Mutational analysis of a minibinder against a Vibrionaceae dimethyladenosine transferase

The target was a Vibrionaceae protein annotated as dimethyladenosine transferase, possibly a single domain of it. Its site consisted largely of loops, bordered by strands and a short helical stretch. All structures and binding effects described here were predicted by computation, not measured.

Target sequence: MNYDALSLIPSCTISNEVANKVNFVAGMRFDNHAINLDFRQLKLNLGEGQDLIEISLVHMGIEAKGYLQVVEIERLLGLEIKHLDQEYIAYLITQNLAPHGVHYVGFIERKDSLDLPLRITTIFECERLSTIMYIDVASIQVDTDYLEFKPQALSGNLKLTVSWTPFETALTTQELSTLSTDDVVLVYPK

Starting binder, 88 residues: SNRDGNNLELDLDTPRVEASVIMESDDPDMTATELLRAFLDFIREEFGIDVLGLDVDGDRIVIDILVDGHIYRLTIDAEKEEVSLEEL

Co-folded model of the target and the binder:
Amino acid sequence: MNYDALSLIPSCTISNEVANKVNFVAGMRFDNHAINLDFRQLKLNLGEGQDLIEISLVHMGIEAKGYLQVVEIERLLGLEIKHLDQEYIAYLITQNLAPHGVHYVGFIERKDSLDLPLRITTIFECERLSTIMYIDVASIQVDTDYLEFKPQALSGNLKLTVSWTPFETALTTQELSTLSTDDVVLVYPK
Amino acid sequence: SNRDGNNLELDLDTPRVEASVIMESDDPDMTATELLRAFLDFIREEFGIDVLGLDVDGDRIVIDILVDGHIYRLTIDAEKEEVSLEEL
């Protein structure tokens, strides 16, 4: 019996080219001394969705398509924008965010936010603001000279042992060879 | 498990692969962040696994990985001492 035949419906599909792009940014902090992005986990199309502002990010060392949360933009501006003409929303975004490389593309209503391409969650920071920015994974162009592996610090007292069994999705043999004990363990000296 | 030294045995009667990883360092100066980096590099190089996302929030580590076209979320909860693997 072939295990590959039993895995009939993949839950998500991503090309090798896109996977390679995301491999370079996962867990990284982008920092060009004017803006920062902390690359976090994937953003899935689940739940009720949310109103988003579609944007283009263009700055030294990075270009990407992304999305900002309308509720966060309204909080940052002190102004409800949901009911405004798209031209006026574009004006507000341009006046407040274009100096940081963030350019308005369009308004995404909640129902349409469930059909967006695969995104990675980031924390976008510039001088005066910090907000979640979802980045279209396939669109990322980043200069790795501006990337540093810098996840949030784990607790210094944290000791963790994790057992990992490697996946066998392409093999059909009865005999399997994987490590039950790795040479790498999340353990800290006290 | 059907072990012969460093070998692991997968249960062929289940369509999902269990996540069981022991990461250990004999370097007393290695930080948690350095160990995490080394683990990610290890799974990339030894198993051809792509890392698509990483989030660290206190005692919780979330790693999104790609294996043969399938995306999984590995969650390590150090407070509860639990590890889970969920296909997304």

Each mutant was built on the best design so far, termed the parent, and compared with it.

1. N7E changed a binder loop residue with no steady target contact. Grafting it onto the parent left the predicted grip about unchanged, and it was not kept. The glutamate also found no lasting partner, suggesting that this position contributed little.

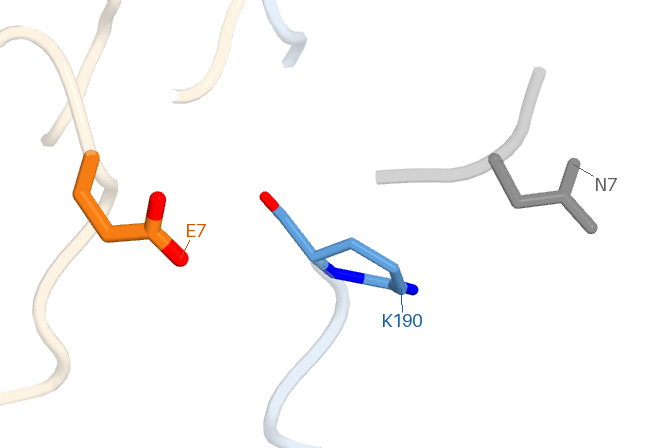
N7E near target K190, with the old binder laid onto the new pose; in close-ups, old side chains are gray, new ones orange and target residues blue. Throughout, dashed lines are the polar contacts of just the one model drawn; a bond that most other predictions lack is treated as absent in the text.

2. V56I, D59S and A78V were combined. Binder V56 had rested against target P151, Q152 and L154, D59 had grazed S155 and L158, and A78 had met L158. The modelled complex was tighter, and this mutant became the parent. I56 kept the same partners, S59 stayed peripheral and V78 reached target L154. Extra nonpolar bulk around that leucine may have helped, although no mutation could be credited alone.

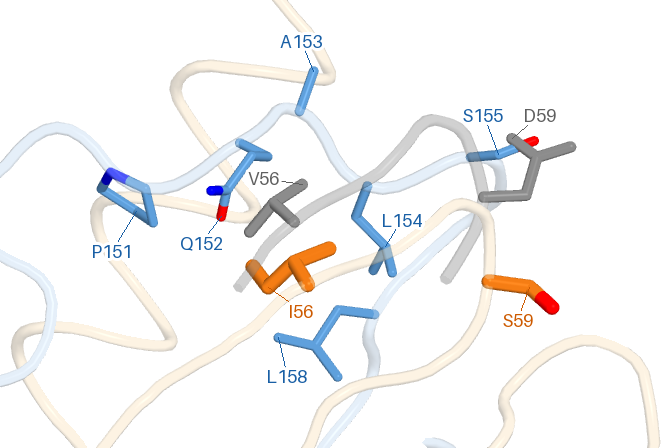
V56I and D59S beside target P151 to S155 and L158.

3. E9N, L10D and A32L altered binder E9, which lacked a steady partner, L10, which lay against target V162, and A32, which brushed L154 and L158. Following these mutations, the binder was predicted to bind far more weakly, and they were discarded. No reliable pose emerged. Placing a charge against nonpolar V162 was one plausible cause.

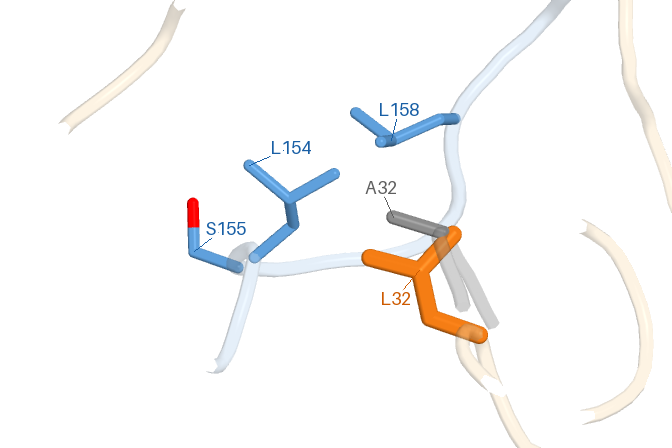
A32L with target L154, S155 and L158.

4. E9K and L85E changed binder loop and strand residues, neither in steady contact with the target. Computed binding came out much weaker than for the parent, which was retained. The complex could not be placed with confidence. Contacts offered no explanation, though a charge replacing L85 might have disturbed the binder's own fold.

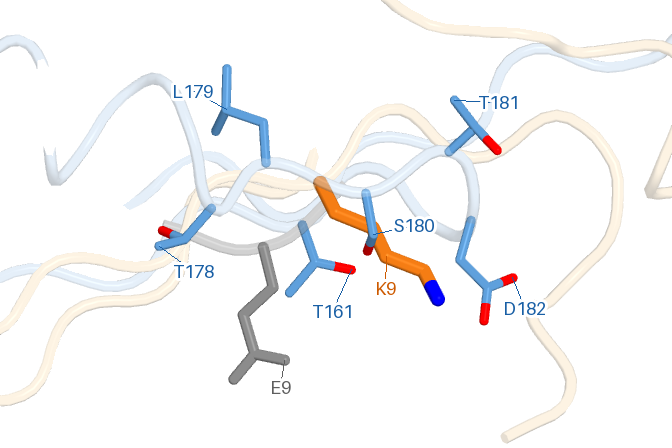
E9K, laid onto the parent's pose, near target T161 and T178 to D182.

5. D29R and L35I replaced a binder loop aspartate without steady contacts and a helix leucine touching target L158 and L160. Grafting them onto the parent loosened its predicted grip, so neither was kept. Neither new residue engaged the target, and binder G58 lost its backbone hydrogen bond to target S155. Isoleucine, branching closer to the backbone, perhaps lacked leucine's reach.

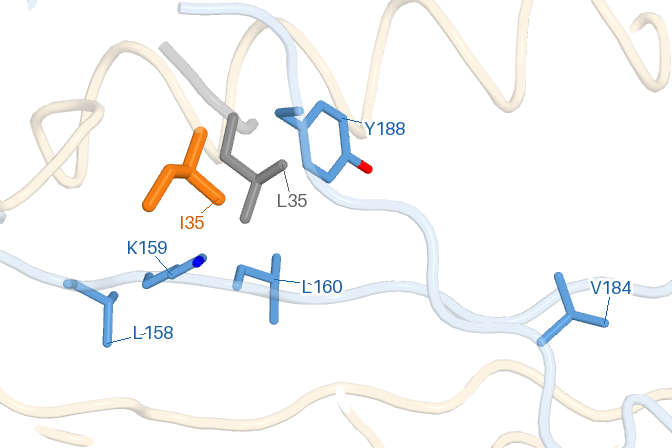
L35I with target L158, K159, L160, V184 and Y188.

6. E9D and D50P changed the binder's uncontacted E9 and its loop residue D50, which hydrogen-bonded to target N23. The predicted complex was tighter, and both were carried forward. D9 remained free, while P50 gave up the hydrogen bond and sat against target A19 and N23. Proline may have stiffened the loop in a suitable shape, but its effect was not isolated.

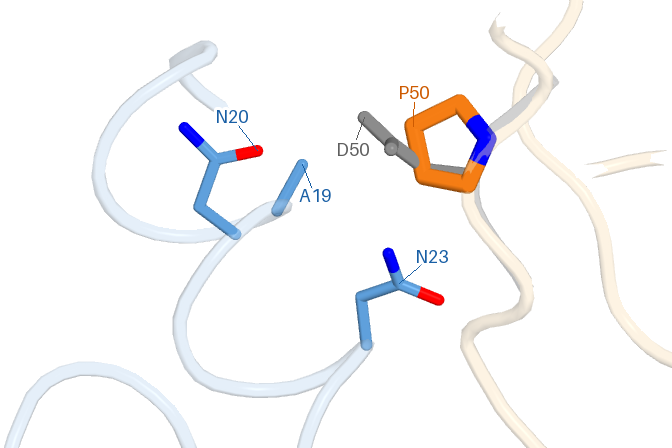
D50P beside target A19, N20 and N23.

7. E18N, A19R and L54W were introduced together. Binder E18 had skimmed target T165, A19 had touched P166, and L54 had contacted G27 and F149 while pairing with the R40 backbone. The binder was then expected to bind much more weakly, and the parent stood. N18 had no steady partner and R19 only grazed target W164 and P166. W54 preserved leucine's contacts, but binder L40 left target F149, possibly crowded out by the large ring.

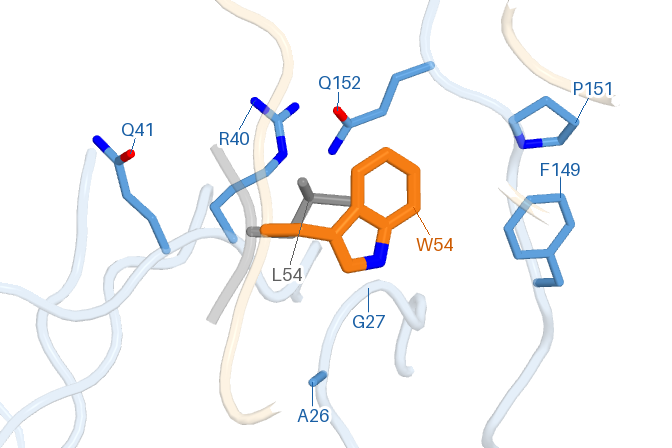
L54W among target G27, R40, F149 and P151.

8. F39A and L66M altered binder helix residue F39, which spanned target L160, V162 and L179, and strand residue L66, which touched I14. Modelled binding came out far weaker, and the mutant was dropped. A39 retained only L160, whereas M66 added target A19. Removing an aromatic ring from a hydrophobic patch seemed the likelier cause.

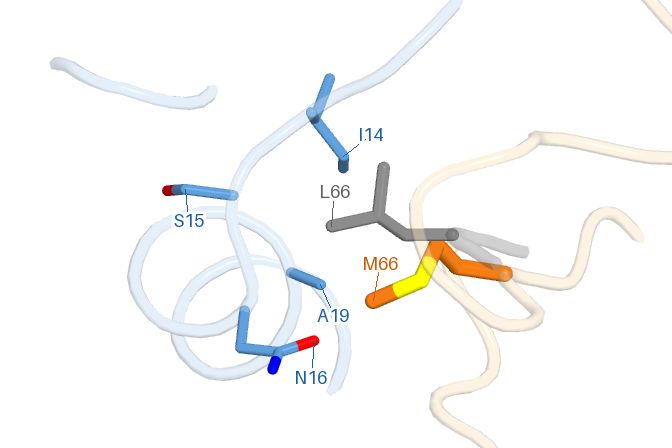
L66M beside target I14, S15, N16 and A19.

9. L35F, L52M and I71L were combined. Binder L35 had met target L158, L52 had nestled among I14, A19, V22 and L42, and I71 had touched C12 and L42. These mutations loosened the predicted grip and were not kept. M52 held the same partners and L71 kept only L42. F35 moved to target L160 and V162 as binder F39 lost L160, suggesting competition between the rings.

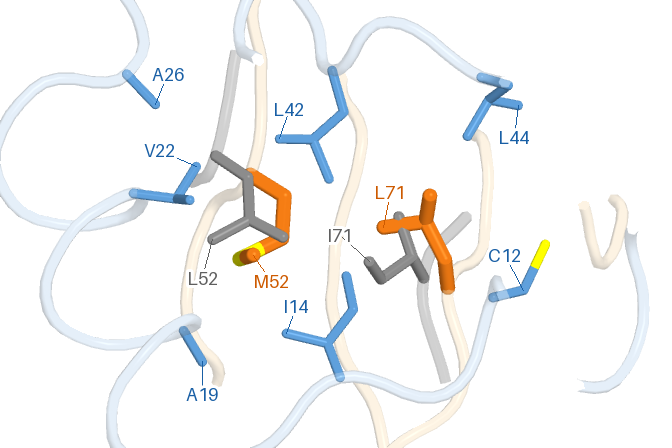
L52M and I71L with target C12, I14, A19, V22 and L42.

10. A19L, E46N and E81D changed binder A19, which touched target P166, E46, which grazed T169, and E81, which lay near the like-charged D182. The modelled complex was weaker, so the parent remained. L19 shifted to target W164, N46 and D81 had no steady partners, and binder S20 lost target S163. That loss had also accompanied A19R, hinting that bulk here displaced the loop.

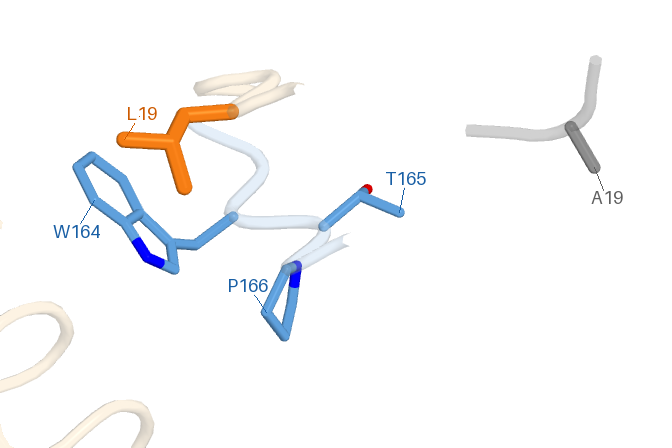
A19L near target W164, T165 and P166, with the old binder laid onto the new pose.

11. E18N, L66A and I71L replaced binder residues that had, respectively, brushed target T165, touched I14, and contacted C12 and L42. The binder was predicted to bind more strongly and became the parent. N18 made a backbone hydrogen bond to target T165, and binder L8, S20 and I22 paired with the backbone of target K159, S163 and V162. A66 receded, while L71 added target I14 and L118. Since E18N and I71L had each appeared in weaker mutants, context probably mattered; the small alanine may have made room for L71.

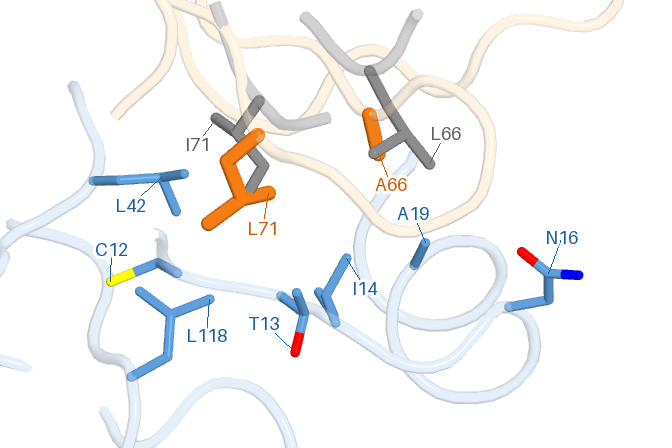
I71L and L66A with target C12, I14, A19, L42 and L118.

12. S20N, L52Y and D55N came together. Binder S20 had paired with the backbone of target S163 and W164, L52 had contacted A19, V22 and L42, and D55 had formed a salt bridge with R40 and a hydrogen bond with Q152. Computed binding came out far weaker, and the mutant was set aside. No dependable pose was found. Tyrosine may have overfilled a nonpolar pocket, and neutral asparagine could not have preserved the salt bridge.

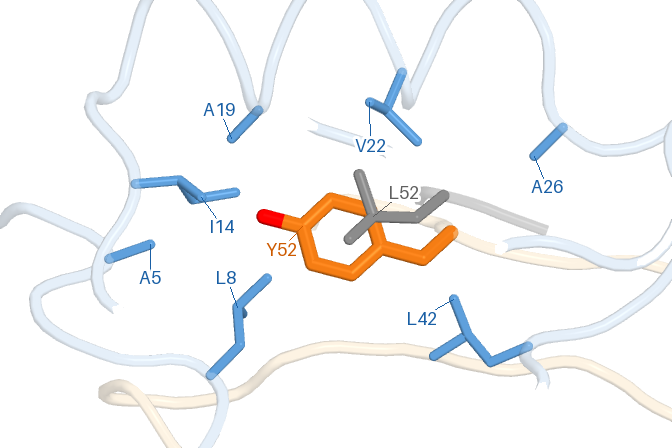
L52Y among target I14, A19, V22, A26 and L42.

13. A32D changed a binder helix residue resting against target L154. Grafting it onto the parent improved the predicted grip, and it was carried forward. D32 lay against target L158 and binder L36 gained P151, although some backbone pairing with target K159 and T161 was lost. The contacts did not readily explain the gain; aspartate near the start of a helix may have stabilized it.

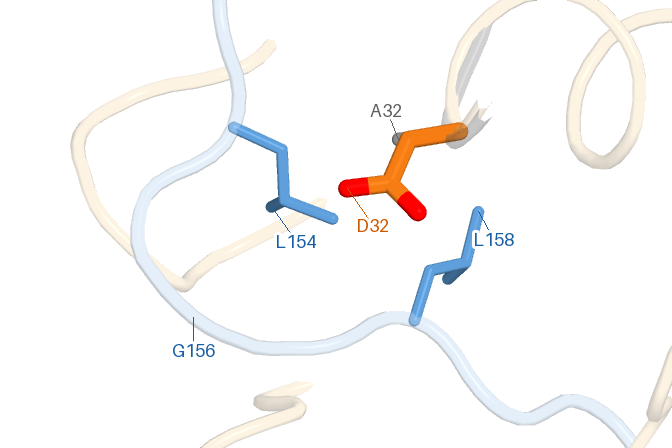
A32D near target L154, G156 and L158, with the old binder laid onto the new pose.

14. R44I replaced a binder helix arginine that hydrogen-bonded to both the side chain and backbone of target N23. The predicted complex was much weaker, and arginine was retained. I44 still touched N23 but could not form those bonds, which pointed to a need for polar recognition here.

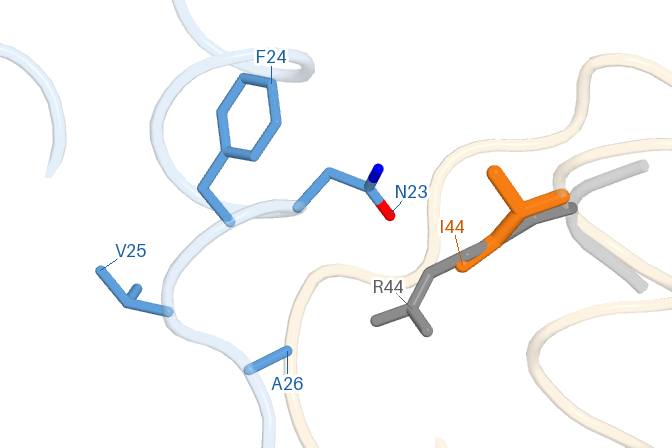
R44I beside target N23, F24, V25 and A26.

15. I56V restored the binder's original valine where isoleucine had touched target Q152 and L154 and made a backbone hydrogen bond to Q152. The binder was expected to bind about as strongly as before, and the parent was kept. V56 touched both residues without that bond, so the extra carbon seemed dispensable in this background.

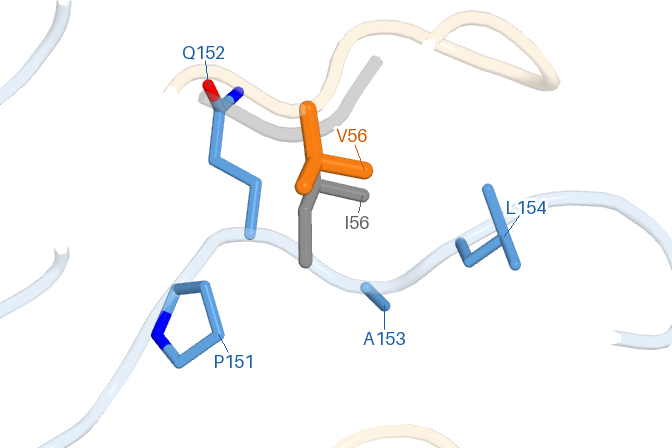
I56V with target P151, Q152, A153 and L154.

16. T33I altered a binder helix threonine lying against target F149 and P151. Modelled binding came out weaker than for the parent, and the mutation was dropped. I33 kept both partners, but binder L36 lost target P151. The larger side chain may have nudged the helix out of position.

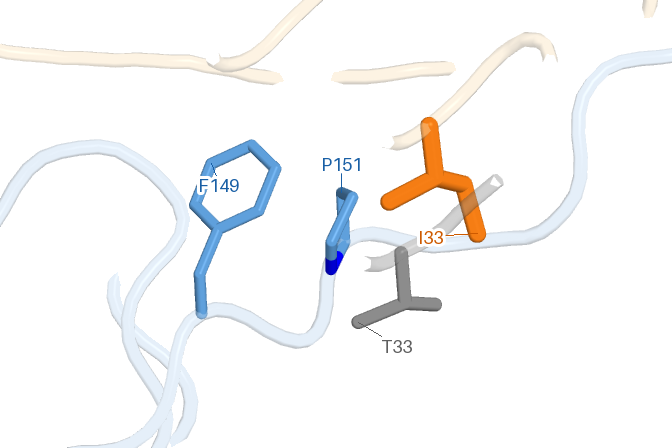
T33I beside target F149 and P151.

17. S20A changed a binder loop residue paired with the backbone of target S163. It left the predicted grip essentially unchanged and was not adopted. A20 lost the pairing and only skimmed target V162, S163 and V185 to V187. The serine hydroxyl was apparently not essential.

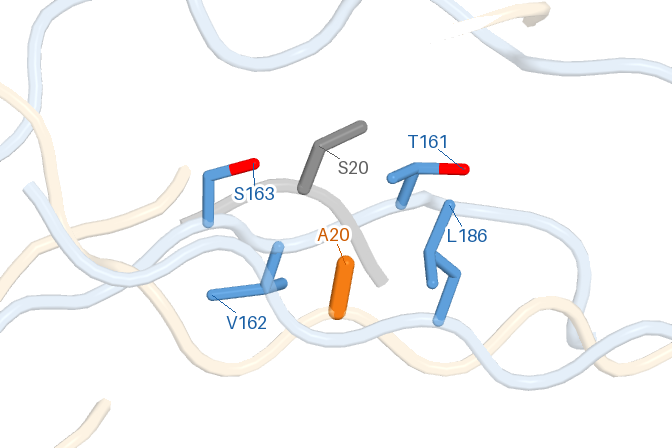
S20A near target T161, V162, S163 and L186, with the old binder laid onto the new pose.

18. L40Y replaced a binder helix leucine in contact with target F149. The computed complex was far weaker, and the parent was retained. Y40 still met F149, but binder T33 and L36 both lost it, and L36 also left target P151. The bulky ring probably pried its neighbours off this surface.

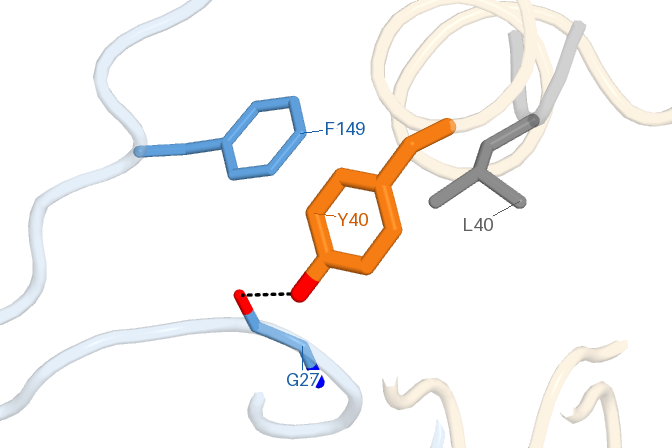
L40Y with target G27 and F149.

The best design overall was mutant 13, predicted to bind far better than the starting binder, with a confidently modelled interface. It carried E9D, E18N, A32D, D50P, V56I, D59S, L66A, I71L and A78V.

Final binder: SNRDGNNLDLDLDTPRVNASVIMESDDPDMTDTELLRAFLDFIREEFGIPVLGLDIDGSRIVIDIAVDGHLYRLTIDVEKEEVSLEEL

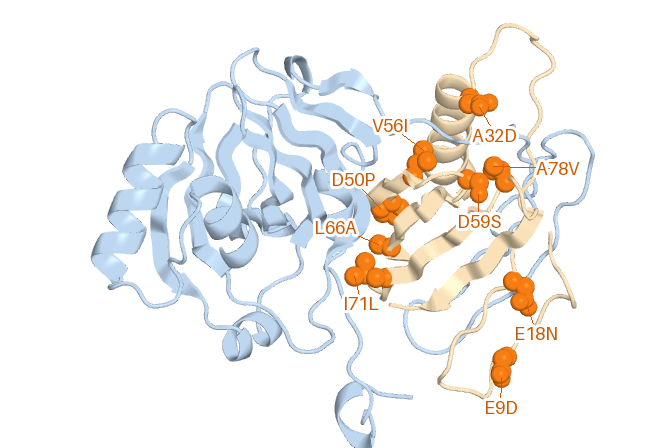
The final complex, with the target pale blue, the binder pale orange and side chains differing from the start as orange spheres.

Overall, the predictions favored closely fitted nonpolar surfaces with a few polar anchors. Binder T33, L36, L40 and L54 covered target F149, where modest side chains did best. Binder L35 and aromatic F39 covered target L158, L160 and V162, while L52 and L71 met the patch around target L42. Target L154 accepted either valine or isoleucine at binder position 56. The polar anchors were binder R44 at target N23, D55 at R40, and backbone pairing of binder residues 20 to 23 with target L160 to S163. Aspartate was favored at binder position 32, as were proline at 50 and alanine at 66, the latter two only in combination with other mutations.

The clearest changes to avoid, by these predictions, were loss of the binder's R44 hydrogen bonds and added bulk at its positions 33 and 40. Less certainly, because other mutations accompanied them, the models also disfavored shrinking F39, replacing L35, enlarging binder residues 19, 52 or 54, and neutralizing D55.